# Variants of a nanobody against an HPt domain-containing protein

The starting design is a nanobody (VHH) that lies against a mostly helical surface of an HPt domain-containing protein from Nitrospinota, engaging it through all three CDRs and part of the framework.

Target (possibly one domain of the protein): MTSLPPTYDEAVALANCDGDDELFREIVEIYLEDSPTIVKNLKQAVMDSDAANIEKFAHALKGASGNICAEPVCDLAQMIERMGRKNELSEVRDVYRKLVKEFIRLKDSLDIMMMRASDLDDQVQ

Starting design: QVQLQESGGGLVQAGGSLRLSCAASGSDSDLYLMGWYRQAPGKQREFVAISIDDETYTAGSVKGRFTISRDNAKNTVYLQMNSLEPEDTAVYYCNVQDIFNRYWGQGTQVTVSA

Folding the sequences together gives this model.
């Protein structure tokens, strides 16, 4: 049976931080703090058919998601960025809907990872 | 702001069934994720089943036995648990998310006796 693809590649993301768990968690915390606003702004740009802002906010989300190796969100953001750059918006709402699903899935995985890390730190104290 | 009302837990013999429900109220925005996690004594909280928009995801350990469903008009998520095993004994937590925030229920005890 087909398993779900991972929302992010933790091993690669941690390796990019030279194995520094605290640095990685700081990057994730910033992502969780900033990315919902980017997604909200992207939604508005999509609803307004604003190609320039579609490209801008999709580019921002792609970059942020790439920093944590979140390939599913990153790939969909890249598709939307290209649609905005080319002003070819006929499918952008459908791809945005898929992006939001993957973003929520990613956010759920990151939240759980951060919650488990906090619990372990408290117990070791 | 968001309030969660959980129900449906209890004590059941192995092989039995339970249906959990969780109704969300007070949300100003769309609830994208609704679902269930569980935590057995001495273990970490683990994913059971979630509904994100029109898709569902179910943990392999309960696939085929547990079914998640959702009534968007009532902002309510359900977990139908069939063929229960003692290893399913845990506190089951309702979990909902909008794009910014995550909300947890108080938890509902499910106990499956041999």
């Amino acid at each position: 049976m087909t398993s779900l693809p991972p929302t992010y590649d933790e091993a690669v993301a941690l390796a990019n931080c030279d194995g520094d768990d605290e640095l990685f968690r700081e990057i994730v915390e910033i992502y969780l703090e900033d990315s919902p606003t980017i997604v909200k702004n992207l939604k508005q740009a999509v609803m307004d058919s604003d190609a320039a802002n579609i490209e801008k906010f999709a580019h921002a989300l792609k970059g942020a998601s790439g920093n944590i190796c979140a390939e599913p969100v990153c790939d969909l953001a890249q598709m939307i960025e290209r649609m905005g750059r080319k002003n070819e918006l006929s499918e952008v709402r459908d791809v945005y809907r898929k992006l939001v699903k993957e973003f929520i899935r990613l956010k759920d995985s990151l939240d759980i990872m951060m919650m488990r890390a906090s619990d372990l730190d408290d117990q070791v104290q | 702001q968001v309030q969660l009302q959980e129900s449906g837990g209890g004590l059941v013999q192995a092989g039995g069934s339970l249906r959990l429900s969780c109704a969300a109220s007070g949300s100003d925005s769309d609830l994208y994720l609704m679902g269930w996690y569980r935590q057995a004594p001495g273990k970490q909280r683990e994913f059971v089943a979630i509904s994100i928009d029109d898709e569902t995801y179910t943990a392999g350990s309960v696939k085929g036995r547990f079914t998640i469903s959702r009534d968007n008009a009532k902002n309510t998520v359900y977990l139908q648990m069939n063929s229960l095993e003692p290893e399913d004994t845990a506190v089951y937590y309702c979990n909902v998310q909008d794009i910014f925030n995550r909300y947890w229920g108080q938890g509902t005890q499910v106990t499956v006796s041999a």

Numbering runs sequentially along each chain, without an antibody scheme. All structures and changes in binding described here are computational predictions, not measurements.

CDR1 covers target V100, I104 and D108, while CDR2 pairs acidic residues with target K101. CDR3 reaches from target P36 to D111, and framework residues rest on target I112, M115 and R116. Each variant is made from, and compared with, the best design so far, called the template.

## Y32V

Binder Y32, in CDR1, packs against target V100 and I104. With valine, predicted affinity is essentially unchanged, and the template stays. V32 touches only I104, and binder I99 loses target F103, suggesting that a small aliphatic group can do about as much here as the ring.

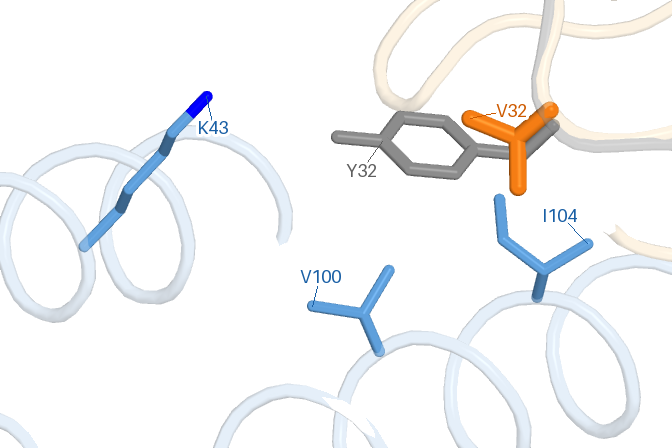
Y32V beside target K43, V100 and I104, with the old side chain gray, the new one orange and target residues blue. Only one of the repeated predictions is pictured each time, with dashes for its possible hydrogen bonds; the description keeps to bonds found in a majority of the models.

## R102H

In CDR3, R102 forms salt bridges with target D108 and D111 and hydrogen-bonds to the D108 backbone. Histidine is predicted to diminish binding and is not kept. The variant cannot be placed reliably; a shorter, mostly neutral ring may forfeit the ion pairs without offering this template anything in return.

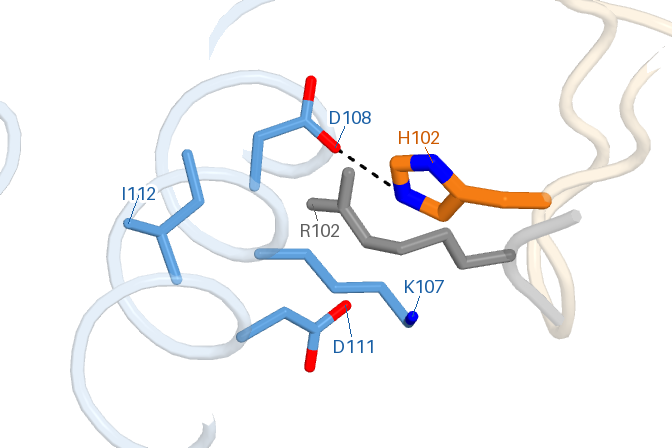
R102H near target K107, D108, D111 and I112.

## L31I

L31, in CDR1, has no consistent contact with the target. The isoleucine variant performs comparably in silico and is not adopted. I31 also stays clear, which probably explains the tolerance, although binder F100 loses its contact with target T37.

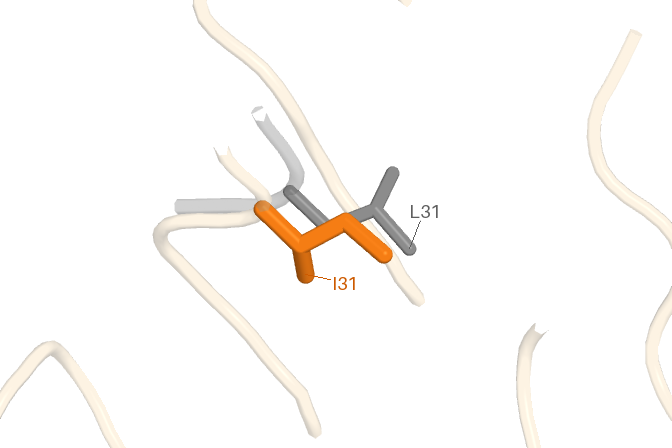
L31I, with no target residue close enough to draw.

## Q97K

CDR3 residue Q97 hydrogen-bonds to target D108. Predicted affinity is lower with lysine, so glutamine stays. The modelled pose is uncertain. Although lysine complements aspartate in charge, its length or the nearby target K107 may count against it.

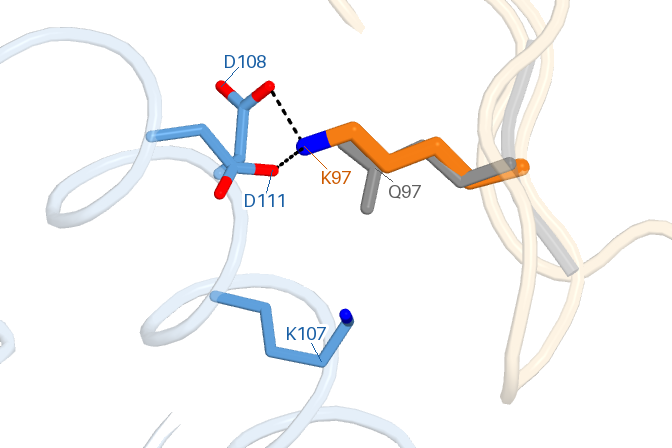
Q97K with target K107, D108 and D111.

## Y32F

This mutation removes the hydroxyl from the ring that lies on target V100 and I104. The variant underperforms in silico and is dropped. No dependable pose emerges, and the tyrosine's contacts do not explain why so small a change matters.

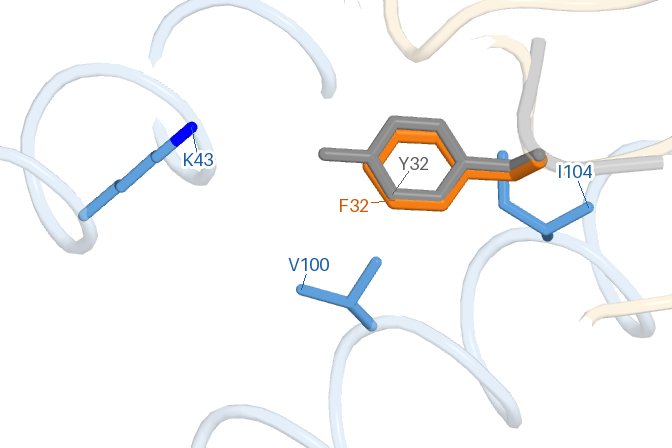
Y32F beside target K43, V100 and I104.

## Y32W + L33R + I52M + F100Q

In CDR1, Y32 touches target V100 and I104, and L33 touches I104 and D108. I52 (CDR2) rests on target K101 and R105, and F100 (CDR3) on P36, T37 and K40. Predicted affinity decreases, and the set is discarded. The binding mode is unresolved. Much of the nonpolar packing may be disturbed, but no single mutation can be blamed.

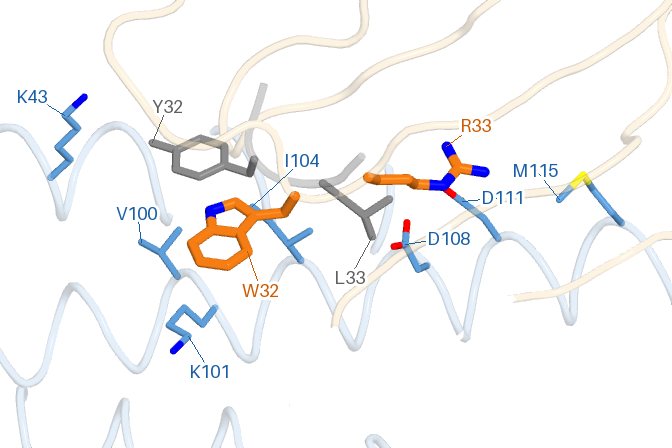
Y32W and L33R among target residues including V100, I104 and D108.

## R102N

A small neutral amide replaces the arginine paired with target D108 and D111. Predicted affinity is lower, and the template stands. The complex is not modelled with confidence. Like histidine, asparagine plausibly gives up the charge pairing with no compensating benefit.

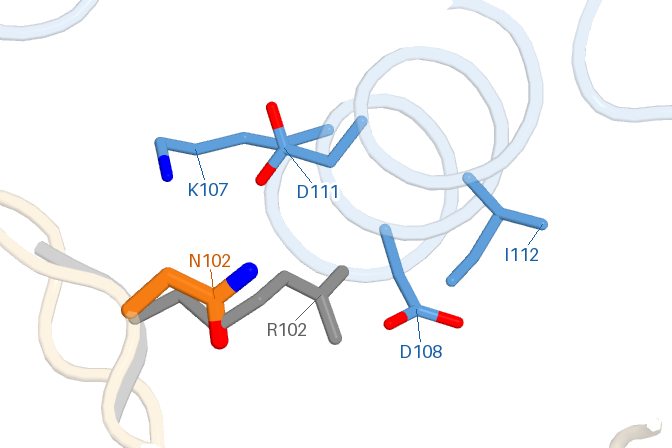
R102N laid onto the earlier design's pose, near target K107, D108, D111 and I112.

## Q97E

Here the amide that hydrogen-bonds to target D108 becomes a carboxylate. The mutation is predicted to diminish binding and is set aside. No trustworthy pose is found, though repulsion from target D108 and D111 is a likely cause. With lysine also disfavored, the position appears to prefer a neutral donor.

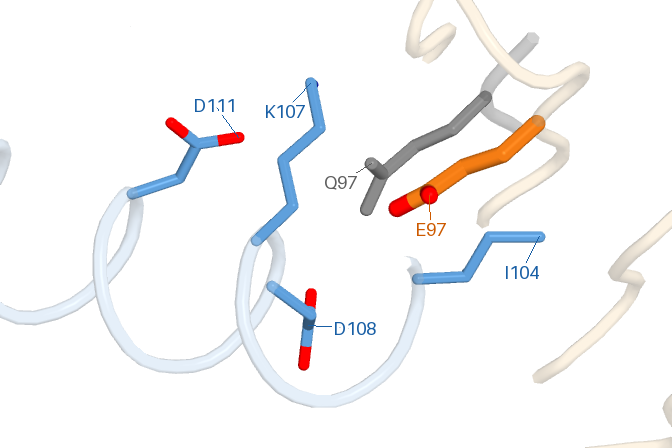
Q97E with target I104, K107, D108 and D111.

## L33R

L33, which packs on target I104 and D108, is now mutated alone. Arginine underperforms in silico, so leucine remains. The variant's placement is unclear. Putting a long, charged side chain against I104 probably costs more than any pairing with D108 could repay.

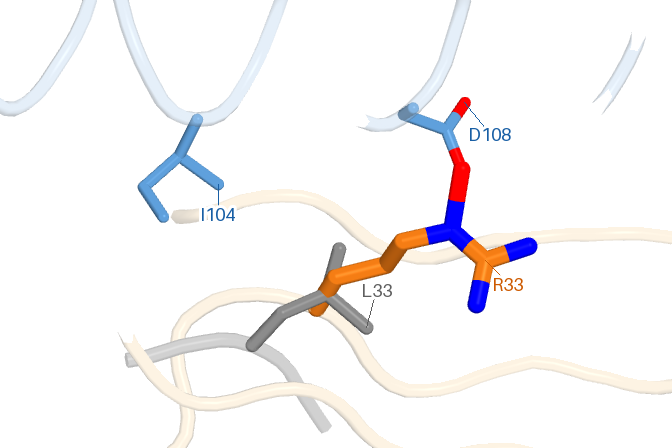
L33R next to target I104 and D108.

## N101D

N101, in CDR3, only grazes target K107. Aspartate leaves predicted affinity about level and is not retained. D101 remains just as peripheral, apparently too much so for a useful ion pair, and binder I99 loses target F103.

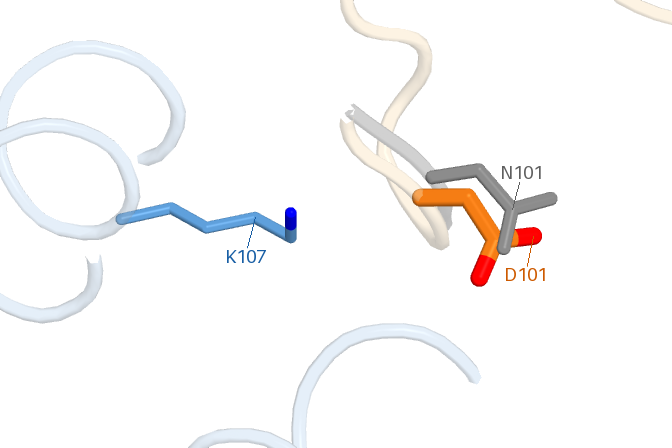
N101D near target K107.

## Y32L

Leucine replaces the tyrosine lying on target V100 and I104. Predicted affinity increases, and this variant becomes the template. L32 keeps both contacts, while framework R45 loses target M115. Leucine may fit this nonpolar patch better than an aromatic ring while reaching farther than valine.

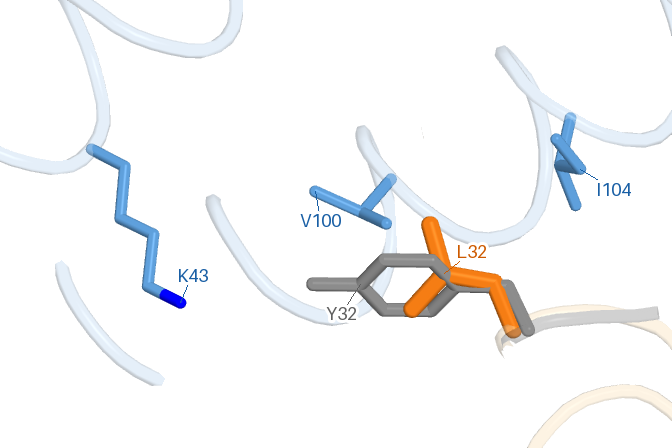
Y32L beside target K43, V100 and I104.

## T58I + Q97N + D98Q + N101G

T58, in CDR2, has no regular target contact. In CDR3, Q97 packs on target I104 and hydrogen-bonds to D108, while D98 and N101 only brush target I104 and K107, respectively. Predicted affinity is much higher, and all four mutations enter the template.

N97 keeps the glutamine's contacts and adds a hydrogen bond to target K107. Q98 forms a backbone hydrogen bond with K107, and I58 forms one with target S3; G101 stays marginal. In CDR1, D30 gains a salt bridge with target K43, and L31 settles onto target V100 and K101. Binder L32, I99 and F100 lose target I104, F103 and T37, respectively. The spread of changes suggests that the interface resettles around new hydrogen bonds, but the credit cannot be divided among the mutations.

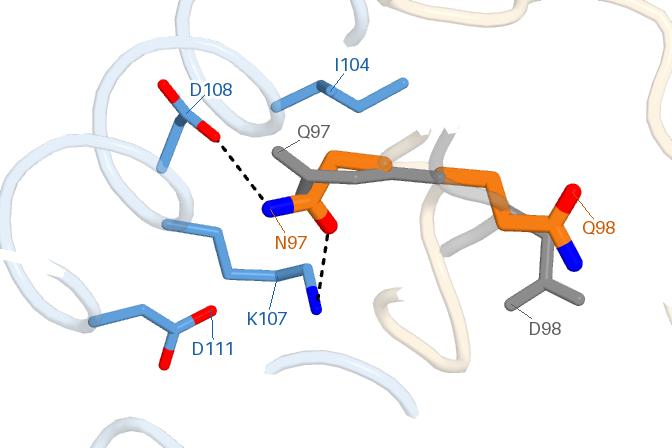
Q97N and D98Q with target I104, K107, D108 and D111.

## L31I on the updated template

Binder L31 now packs against target V100, K101 and I104. This time isoleucine is predicted to diminish binding, and it is rejected. I31 makes no lasting contact, the salt bridge from binder D30 to target K43 disappears, and binder L33 loses target R105. Side-chain shape seems to matter once this position joins the interface.

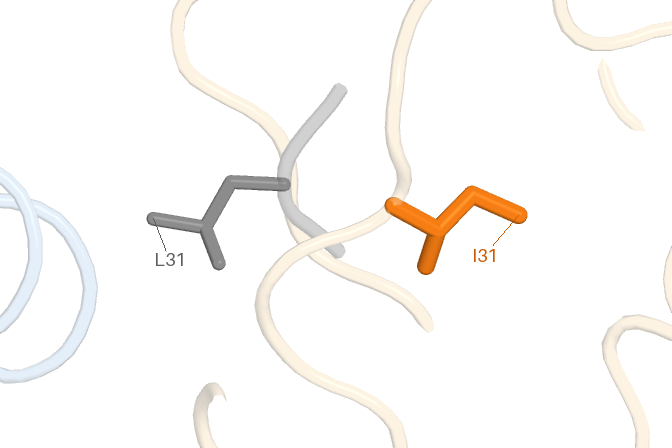
L31I, with the old binder laid onto the new pose and no target residue close enough to draw.

## L33I + E55H + N97S + F100Y

L33 packs on target I104, R105 and D108, and E55 (CDR2) forms a salt bridge with target K101. N97 touches target I104 and hydrogen-bonds to K107 and D108, while F100 lies on target P36 and K40. Predicted affinity decreases sharply, and the template is kept. No convincing pose results. Losing an acid and shortening the donor at 97 could both contribute, but the effects are not separable.

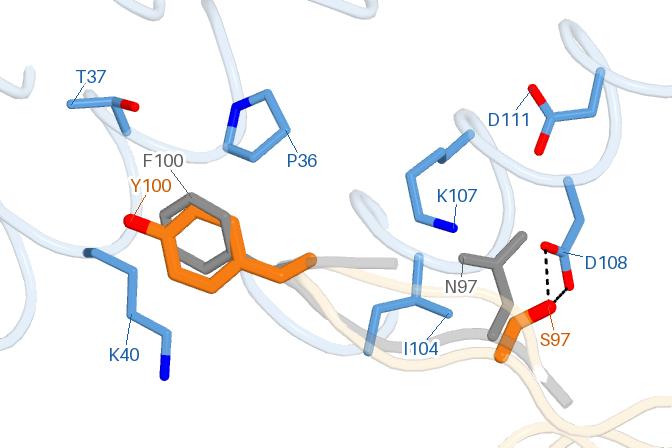
F100Y and N97S near target residues including P36, K40, K107 and D108.

## L33I + Y57N + N97Q + F100V

L33, N97 and F100, with the contacts just described, change alongside CDR2 residue Y57, which covers target L4, P5 and R105. The variant underperforms badly in silico and is discarded. Its orientation is undetermined. Removing two aromatic rings may strip away packing, although L33I or the return to glutamine could also be responsible.

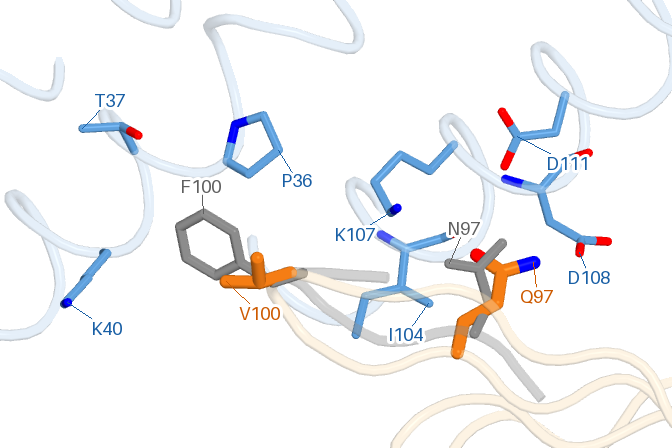
N97Q and F100V laid onto the earlier design's pose, near target residues including P36, K40, K107 and D108.

## R102G

In the current template, R102 packs and forms a salt bridge with target D111 but no longer engages D108. Glycine is predicted to boost binding and is carried forward. G102 hardly reaches target K107 and D111, while binder N97 gains packing on K107. The salt bridge thus appears dispensable here, and glycine may let CDR3 settle closer. Histidine and asparagine were tested on an earlier template, so either glycine's flexibility or the remodelled loop could explain the contrast.

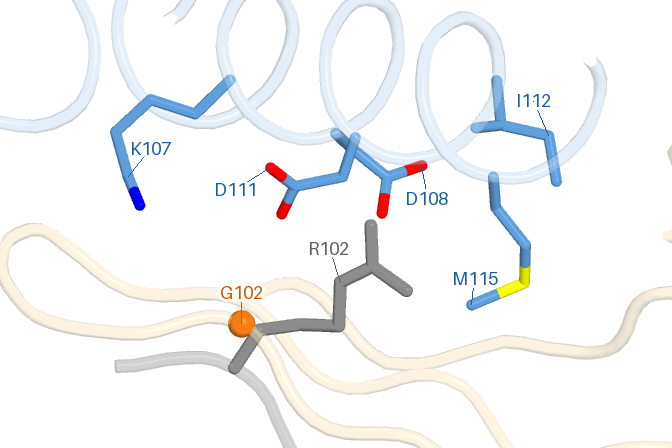
R102G near target K107, D108, D111, I112 and M115.

## T56E

T56, in CDR2, makes no sustained target contact. Predicted affinity holds steady with glutamate, and the template is unchanged. E56 finds no partner either, so its charge probably contributes little.

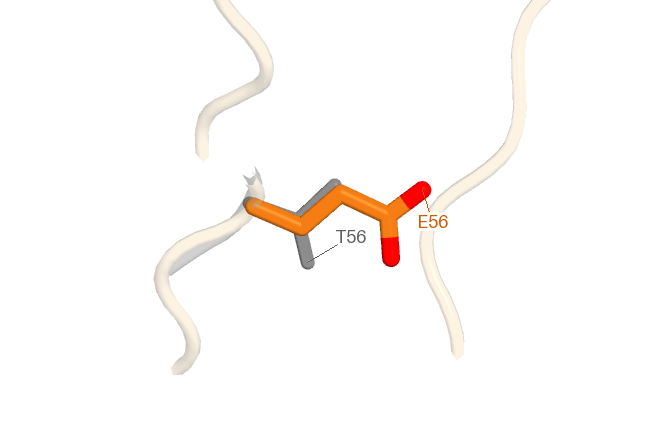
T56E, with no target residue close enough to draw.

## L31F

An aromatic ring replaces the leucine on target V100, K101 and I104. Predicted affinity is lower, so leucine stays. F31 does not hold onto the target. Binder L32 picks up target K101 and I104, and I99 gains a backbone hydrogen bond with target K107, but binder R45, Y57 and N97 lose packing on target I112, R105 and K107, respectively. Together with L31I, this suggests that the site needs leucine's shape as well as its hydrophobicity.

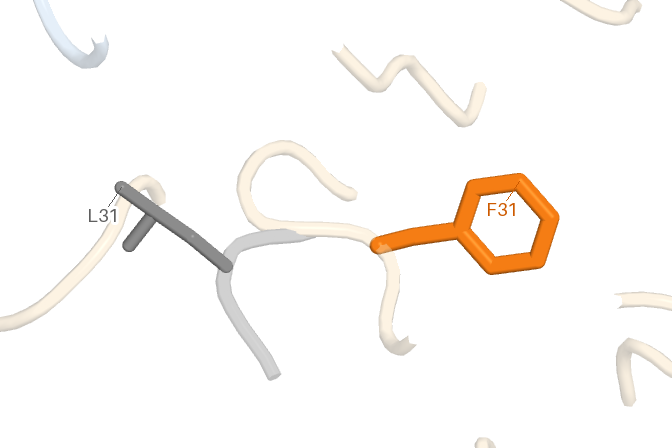
L31F, with the old binder laid onto the new pose and no target residue close enough to draw.

## Y57F

Binder Y57 rests on target L4, P5 and R105. The phenylalanine variant matches the template in silico and does not replace it. F57 preserves the same contacts, implying that the ring matters more than the hydroxyl.

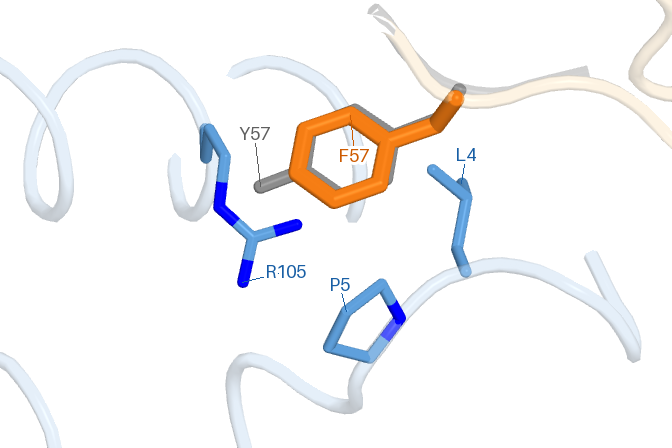
Y57F against target L4, P5 and R105.

## Final design and target preferences

The best design carries Y32L + T58I + Q97N + D98Q + N101G + R102G. Its predicted affinity is much higher than the starting design's, and its interface is modelled with confidence.

Final design: QVQLQESGGGLVQAGGSLRLSCAASGSDSDLLLMGWYRQAPGKQREFVAISIDDETYIAGSVKGRFTISRDNAKNTVYLQMNSLEPEDTAVYYCNVNQIFGGYWGQGTQVTVSA

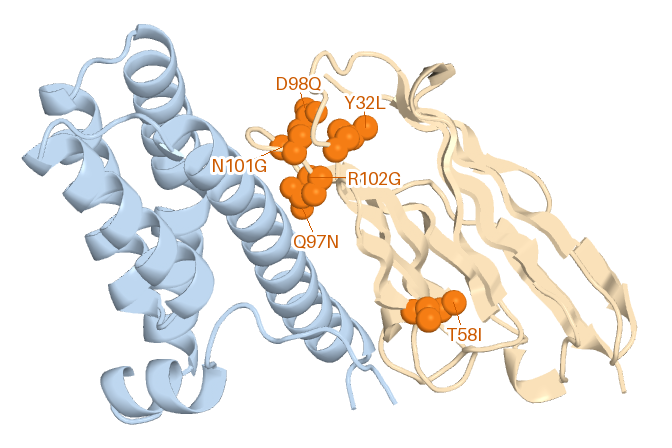
The final complex, with the target pale blue, the binder pale orange and side chains that differ from the start as orange spheres.

The predictions favor nonpolar coverage of target V100, I104 and their neighbors by binder L31, L33, I52 and I99. Leucine is also preferred at binder position 32, although it is not among the final contacts. Aromatic rings sit at both flanks, with binder F100 on target P36 and K40, and tyrosine or phenylalanine at 57 on target L4, P5 and R105. Framework Y37, Q44, R45 and W104 cover the stretch around target I112, M115 and R116.

Among polar contacts, binder D53 pairs with target R97, and binder D54 and E55 with target K101. Target D108 takes hydrogen bonds from neutral binder residues Y37, N95 and N97, the last also bonding to target K107 and D111. In the remodelled CDR3, glycine is favored over arginine at 102.

The predictions argue against either charge at binder position 97, arginine at 33, phenylalanine at 32, and isoleucine or phenylalanine at 31 once that position is engaged. Adding an acid at the peripheral positions 56 or 101 brings no predicted gain.